# Mutating a nanobody against an HPt domain-containing protein

The target is an HPt domain-containing protein from Desulfovibrionaceae.

Target sequence: MSEHSPDCIDIPRLRQRFDDDEALLAEIFEVFTKETPIRRASIEAALADGDLERLTGLAHSLKGVAATLLAEPLRQAAQTLEKAARAGDEPAVRAAVGPVLDLLERTMACLP

Starting nanobody, numbered sequentially along the chain: QVQLVESGGGVVQPGRSLRLSCAASGFTFDILFMGWYRQAPGKQRELVARIAGFSGETNYADSVKGRFTISRDNSKNTMYLQMNSLKPEDTAVYYCAALLAATGDEGPVHWGQGTQVTVSS

Structure prediction before any mutation:
């Protein structure tokens, strides 16, 4: 049995934010689920290409999605990656990508 | 600040087509998804079609698959719903919706005012 992280998504607050609209929440979760492998592949490709401008945009987009989901650890990791990539700080980028990819997986595991 | 304005509704005969437009202003489309919902009298609002913000993937309600097409034009900040082979069952108010990053106490969902589509003889 996998252990889930209690801090990945604030599910009770997320439900309240969307007025307990379960159909809308299901659509939100489905879109996030379908897009996660695409986001992961895009981040990995941008890193491999050294394309820091693209990586900045990918991190910015992910930060917005994580904010929508109240996935605060993922939002913070995306913000750190965004700042590092925007600054051209390659050592900081290399340090920040792993946490983003890990938290993408963990956030997926937190979805009901 | 985000505003969504629908247009293109009207009264048409069964089998005809309509194209709905949703003009967005205030922000770019860096969003989770945009979509069209509809609500007939006495019924719950239901999803008709959505287009995902990052991937551009589309999804449709079973009742409209093969007849409706959602698209967007990022240069005009506008989303469309092409509705072909319209049926009386498609009669409803159609709403444009956008799901943006959460900000403040307002929910992250933004809705247009709605546009009426009536399909009758």
């Amino acid at each position: 049995m996998s252990e889930h992280s209690p801090d990945c998504i604030d599910i009770p607050r997320l439900r309240q934010r969307f007025d307990d609209d379960e159909a809308l929440l299901a659509e939100i979760f489905e879109v996030f689920t379908k897009e996660t492998p695409i986001r992961r592949a895009s981040i990995e490709a941008a890193l491999a290409d050294g394309d820091l401008e693209r990586l900045t945009g990918l991190a910015h987009s992910l930060k917005g999605v994580a904010a929508t989901l109240l996935a605060e650890p993922l939002r913070q990791a995306a913000q750190t990656l965004e700042k590092a990539a925007r600054a051209g700080d390659e050592p900081a980028v290399r340090a920040a990508v792993g946490p983003v990819l890990d938290l993408l997986e963990r956030t997926m595991a937190c979805l009901p | 600040q985000v505003q969504l304005v629908e247009s293109g509704g009207g009264v048409v005969q069964p089998g005809r087509s309509l194209r709905l437009s949703c003009a967005a202003s205030g922000f770019t489309f860096d969003i989770l998804f945009m979509g069209w919902y509809r609500q007939a009298p006495g019924k719950q609002r239901e999803l008709v079609a959505r287009i995902a913000g990052f991937s551009g993937e589309t999804n449709y309600a079973d009742s409209v698959k093969g007849r409706f097409t959602i698209s967007r034009d990022n240069s005009k900040n506008t989303m469309y719903l092409q509705m072909n082979s319209l049926k009386p069952e498609d009669t409803a108010v159609y709403y444009c919706a956008a799901l943006l990053a959460a900000t403040g106490d307002e929910g992250p969902v933004h809705w247009g005012q709605g546009t009426q589509v009536t399909v009758s003889s």

Nothing here is measured: every structure and every effect on binding comes from computational prediction.

## F33K

Binder F33, in CDR1, rests against target E27, I28 and V31, and this mutation trades its ring for lysine. Here's the takeaway for F33K: predicted binding deteriorates sharply.

The variant cannot be placed reliably on the target, so its contacts are unknown. Lysine might seem a good partner for target E27, but putting a charge against the nonpolar I28 and V31 probably costs more than that pairing could return. The starting design remains the incumbent, the best design so far.

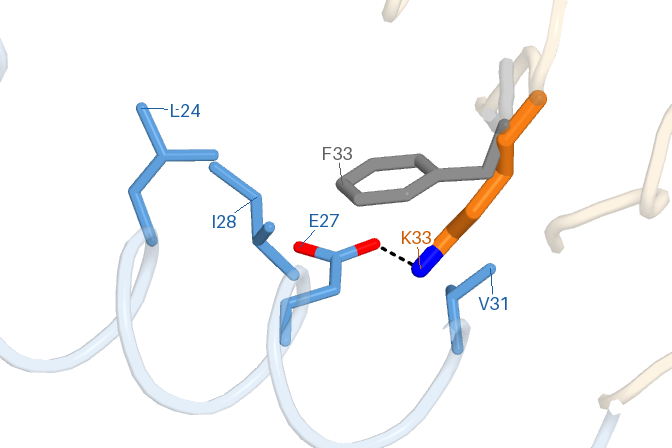
F33K, with the old side chain in gray, the new one in orange, and target L24, E27, I28 and V31 in blue. In every panel, a dashed line is a polar contact in that particular model; the discussion ignores those that don't recur across predictions.

## S55V

Binder S55, in CDR2, lies against target E35 and hydrogen-bonds to it through both backbone and side chain. Against the target, the S55V variant is predicted to perform worse than the incumbent.

Valine touches target I38, and the bonds to E35 disappear. It has no hydroxyl to offer the carboxylate, and a nonpolar contact appears to be poor compensation.

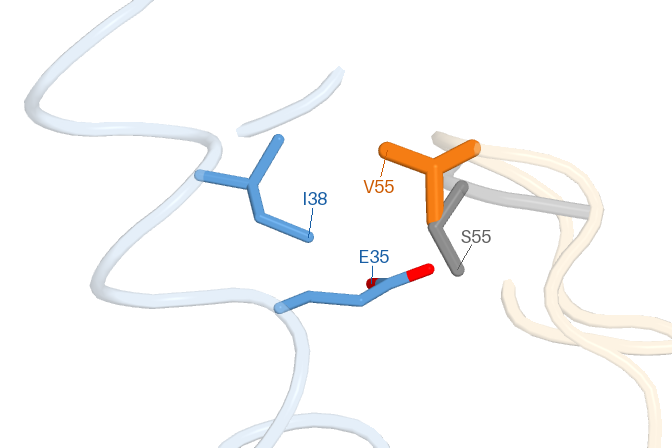
S55V beside target E35 and I38.

## S55H

Histidine now replaces binder S55, the hydrogen-bonding partner of target E35. In the S55H variant, the modelled interaction with the target is weakened.

Histidine still hydrogen-bonds to target E35 and lies against both E35 and I38, but the backbone bond is missing. This suggests that a polar group is not enough, and that the residue must also be small enough to let the backbone approach.

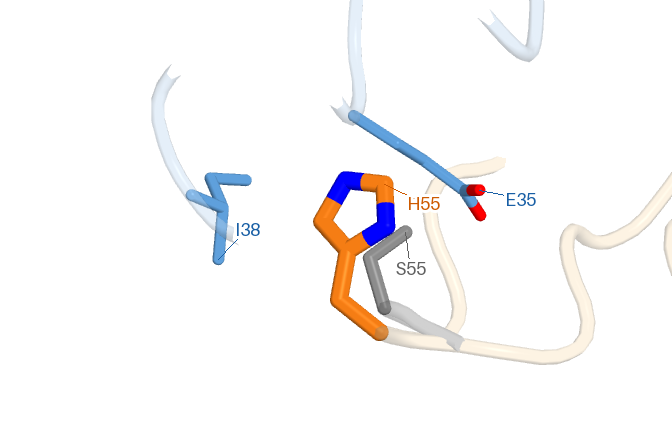
S55H with target E35 and I38.

## A52N

Binder A52, in CDR2, only grazes target V31 and E35. Asparagine makes the position larger and more polar. With A52N in place, predicted binding stays level.

N52 makes fuller contact with target V31, and binder V109 picks up target L24. There seems to be room for the amide, but it finds no hydrogen-bonding partner on the target, which may be why it adds nothing. Alanine stays.

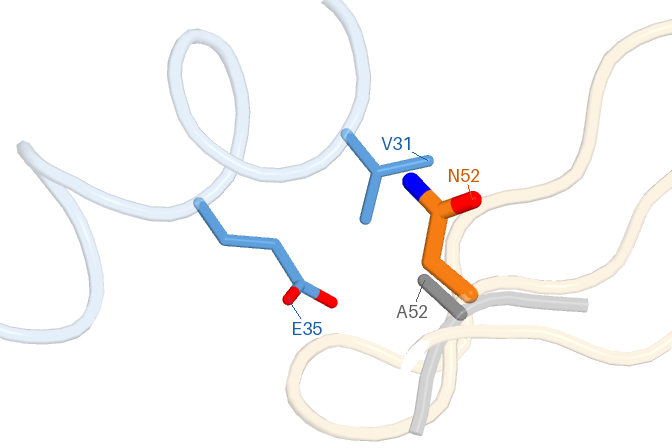
A52N near target V31 and E35.

## F33W

Tryptophan enlarges the ring that binder F33 lays against target E27, I28 and V31. Binding of the target after F33W is expected to remain comparable.

W33 keeps target V31 and reaches L24, while giving up E27 and I28. Its neighbour, binder L32, shifts from target I28 to T68. The larger ring apparently exchanges one set of contacts for another of similar worth, and the mutation is not carried forward.

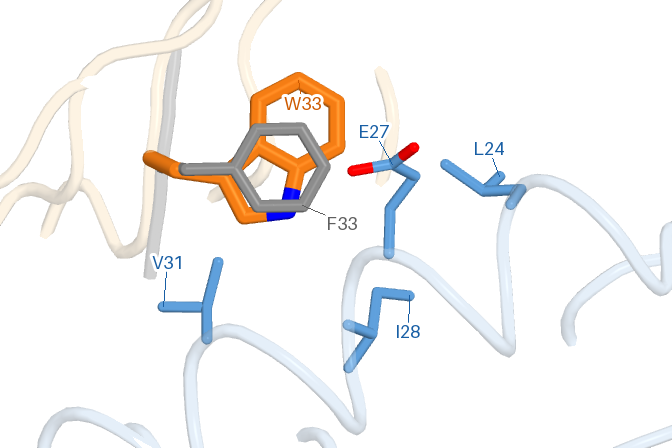
F33W among target L24, E27, I28 and V31.

## S55Y

Binder S55 bonds to target E35 with its backbone and hydroxyl. Tyrosine also carries a hydroxyl, at the far end of a ring. The takeaway for S55Y is that computed binding deteriorates greatly.

Y55 leans on target I38 and hydrogen-bonds to S42, leaving E35 behind. Its hydroxyl probably sits too far from the backbone to do serine's job, and the new bond does not appear to make up the loss.

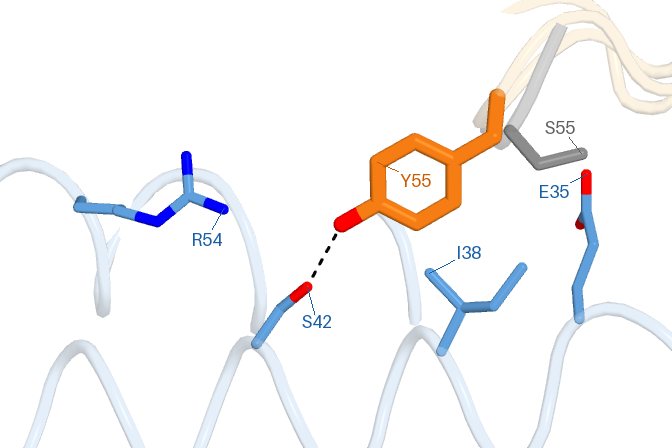
S55Y with target E35, I38, S42 and R54.

## A102G

Binder A102, in CDR3, makes only glancing contact with target R17, A67 and T68. Glycine removes its methyl group. Against the target, the A102G variant is predicted to perform better than the incumbent.

The backbone of G102 now hydrogen-bonds to the backbone of target G64 and also to T68, while binder A101 gains contact with target V65. Glycine's small size and conformational freedom probably let the loop settle closer to the helix. A102G becomes the incumbent and is carried forward.

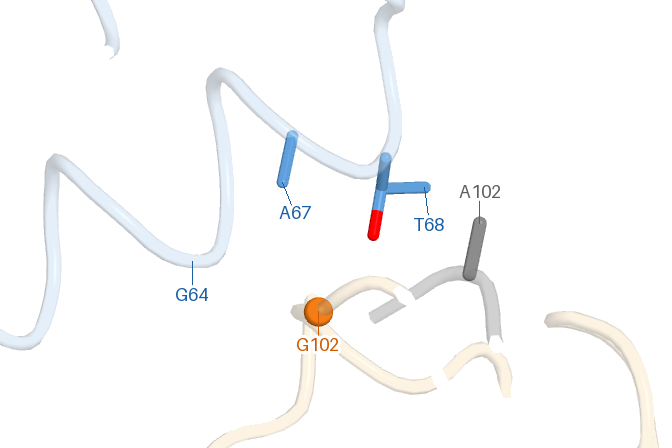
A102G near target G64, A67 and T68, with the old binder laid onto the new pose.

## L99D

Binder L99, in CDR3, nestles against target F18 and I28. Aspartate has a similar branched shape but carries a negative charge. In the L99D variant, the predicted interaction with the target is severely weakened.

No trustworthy arrangement of the complex emerges. The likely cause is that a carboxylate must shed water to enter this hydrophobic patch, and neither F18 nor I28 of the target can repay that cost.

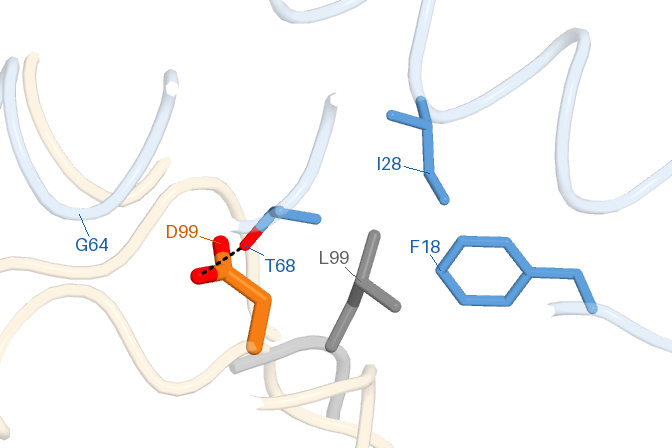
L99D with target F18, I28, G64 and T68.

## A101Q

Binder A101, in CDR3, sits over target G64 and V65, and glutamine lengthens it considerably. With A101Q in place, computed binding stays level.

Q101 covers the same target residues, and the backbone of binder G102 adds a hydrogen bond to target R17. The position evidently accepts a longer side chain, though the contacts do not explain why the added bond brings no gain. The incumbent keeps alanine.

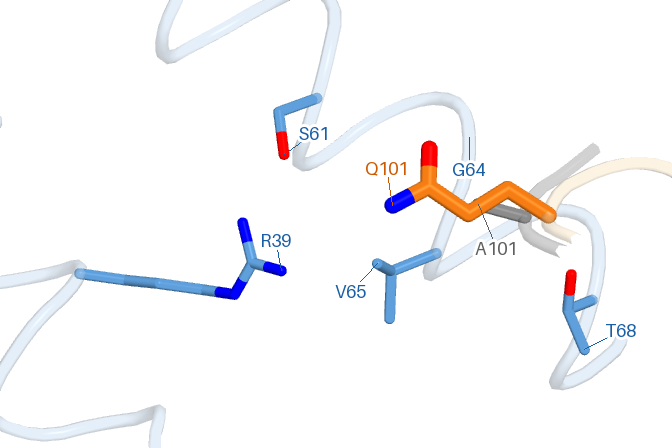
A101Q with target R39, S61, G64, V65 and T68.

## E57D

In the incumbent, binder E57 in CDR2 forms a salt bridge with target K34. Aspartate carries the same charge on a shorter arm. Predicted binding of the target after E57D remains comparable.

D57 keeps the salt bridge, presumably because the flexible lysine can adjust to the shorter reach. The incumbent is unchanged.

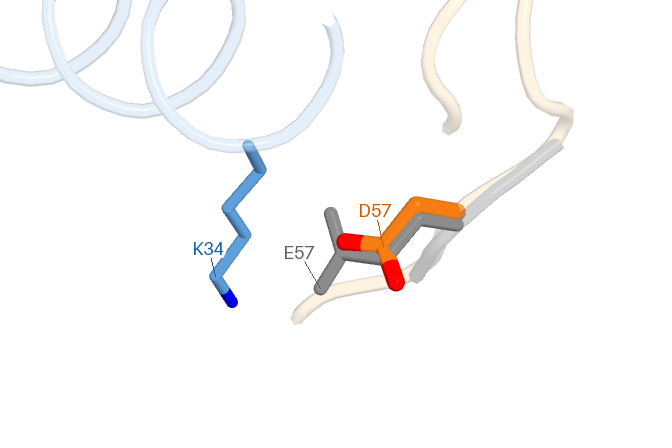
E57D beside target K34.

## L32A

Binder L32, in CDR1, contacts target V65 and T68 in the incumbent. Alanine cuts it back to a methyl group. Here's the takeaway for L32A: modelled binding deteriorates by a wide margin.

A32 has no lasting contact with the target. Binder I31 picks up target S61, but in CDR3, A101 leaves target G64 and V65, and G102 loses its backbone bond to G64. Bulk at position 32 therefore seems to support the seating of a neighbouring loop as well as its own contacts.

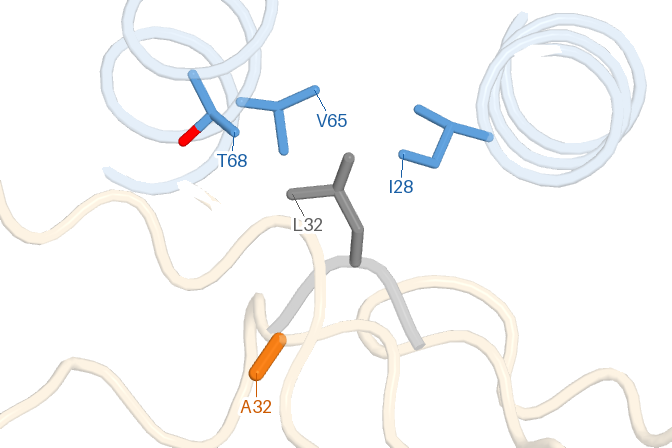
L32A with target I28, V65 and T68.

## L100Y

Binder L100, in CDR3, hydrogen-bonds to target T68 through its backbone. Against the target, the L100Y variant is expected to perform worse than the incumbent.

Y100 merely brushes target T68. Binder A101 also loses target V65, and binder G102 loses its bond to target G64. The larger ring may displace this stretch of loop, which would show how a side chain can matter even where the backbone makes the contact.

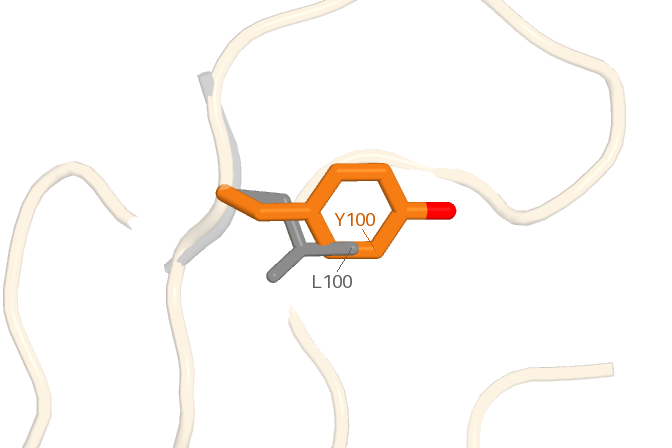
L100Y, with no target residue close enough to be drawn.

## F33M

Methionine puts a flexible, nonpolar chain where binder F33 meets target E27, I28 and V31. In the F33M variant, the computed interaction with the target is preserved.

M33 retains target E27 and V31. Elsewhere, binder A52, L99 and G102 gain contacts with target V31, T68 and R17 respectively, while binder A101 loses target V65. Taken with tryptophan and lysine, this suggests that position 33 needs hydrophobic bulk but not necessarily a ring. Phenylalanine stays.

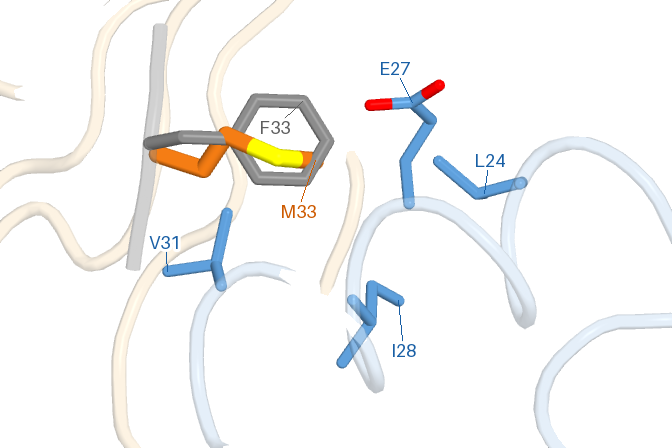
F33M among target L24, E27, I28 and V31.

## G102V

The backbone of binder G102 bonds to target G64 and T68, and valine adds a branched side chain there. With G102V in place, predicted binding falls.

The hydrogen bonds vanish, and V102 only skims target G64, A67 and T68. This resembles the behaviour of alanine and supports the inference that a side chain here holds the loop away from the helix.

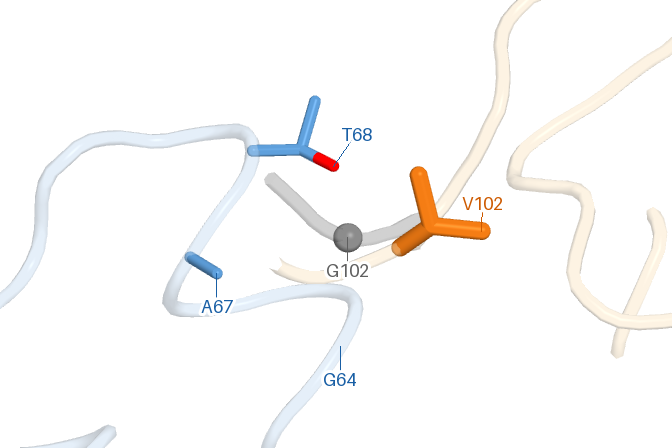
G102V near target G64, A67 and T68.

## G56L

Binder G56, in CDR2, has only marginal contact with target E35. Leucine gives it a sizeable nonpolar side chain. Modelled binding of the target after G56L remains comparable.

L56 is just as peripheral, so its bulk probably lies outside the interface. The salt bridge from binder E57 to target K34 is lost without evident cost, suggesting that it contributes little. The mutation is not kept.

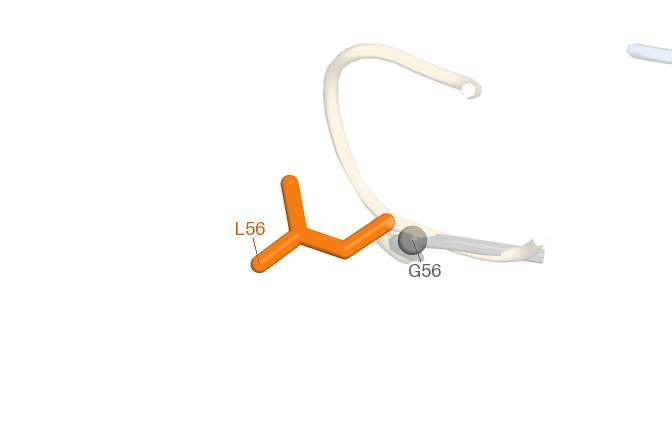
G56L, with no target residue near enough to appear.

## A101N

Asparagine places a short amide where binder A101 touches target G64 and V65. The takeaway for A101N is that predicted binding holds steady.

N101 keeps the same partners, as glutamine does. The contact plausibly relies on atoms near the backbone that all three residues share. Alanine again remains.

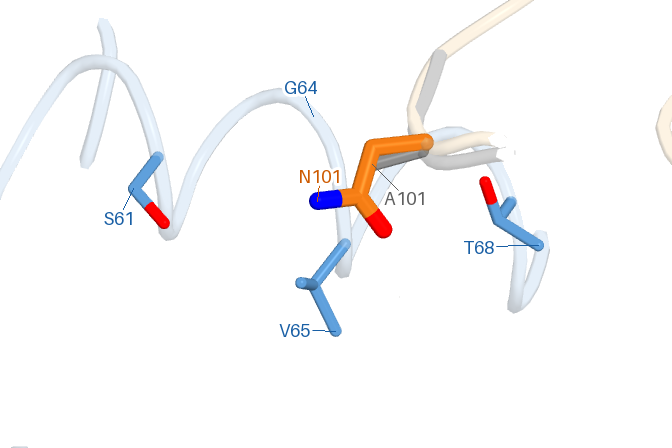
A101N with target S61, G64, V65 and T68.

## S55P

Proline, whose side chain closes onto the backbone, replaces binder S55 at its hydrogen-bonded contact with target E35. Against the target, the S55P variant is predicted to perform far worse than the incumbent.

P55 touches target I38 and makes no bond to E35, although binder framework residue Y37 gains a hydrogen bond to target E27. Proline has neither a hydroxyl nor a backbone NH to donate, and its rigidity may also distort CDR2.

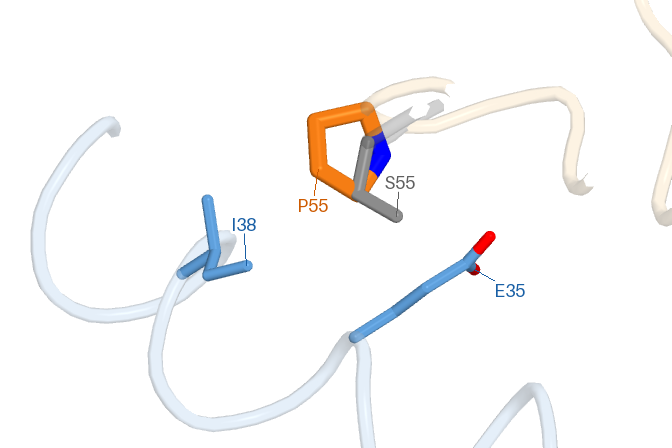
S55P beside target E35 and I38.

## L32I

Binder L32 lies against target V65 and T68. Isoleucine keeps its size and moves the branch closer to the backbone. In the L32I variant, the predicted interaction with the target is strengthened.

I32 retains target T68 but not V65, and the salt bridge between binder E57 and target K34 drops out. These contacts do not explain the gain. Isoleucine may supply the bulk that alanine lacks in a shape that suits the loop better than leucine. L32I joins the incumbent.

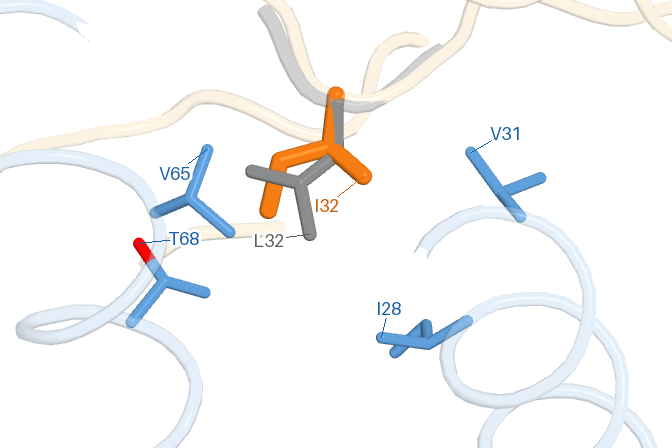
L32I with target I28, V31, V65 and T68.

## L32I+A102G and what the target wants

The best design overall is L32I+A102G, which is predicted to bind far better than the starting nanobody.

Final sequence: QVQLVESGGGVVQPGRSLRLSCAASGFTFDIIFMGWYRQAPGKQRELVARIAGFSGETNYADSVKGRFTISRDNSKNTMYLQMNSLKPEDTAVYYCAALLAGTGDEGPVHWGQGTQVTVSS

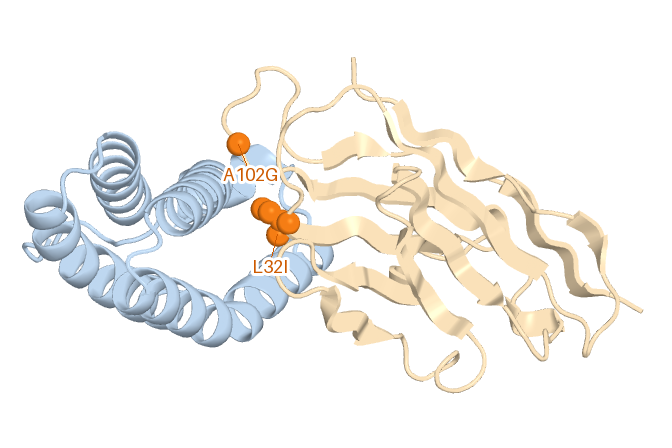
The whole final complex, with the target in pale blue, the binder in pale orange, and side chains that differ from the start as orange spheres.

The predictions favor hydrophobic side chains against this helical surface. Binder L99 covers target F18 and I28, and binder position 33 meets target V31 about equally well with phenylalanine, tryptophan or methionine. The charged replacements tried at these positions are strongly disfavored. Position 32 needs nonpolar bulk, with isoleucine preferred to leucine and alanine far behind.

Where the binder's backbone bonds to the target, the predictions favor residues that let it come close. Serine at 55 engages target E35 better than any replacement tried, and glycine at 102 reaches target G64 and T68. Larger residues at either position are best avoided, as is tyrosine at 100.

Binder positions 52, 56, 57 and 101 tolerate the mutations tried without benefiting from them. Binder R50 forms salt bridges with target E27 and E30, and binder F54 lies against target E35, I38, R39 and L58, but neither is varied, so their importance is untested. Overall, the predictions favor a binder that covers the target's nonpolar patch and keeps positions 55 and 102 small enough for close backbone hydrogen bonds.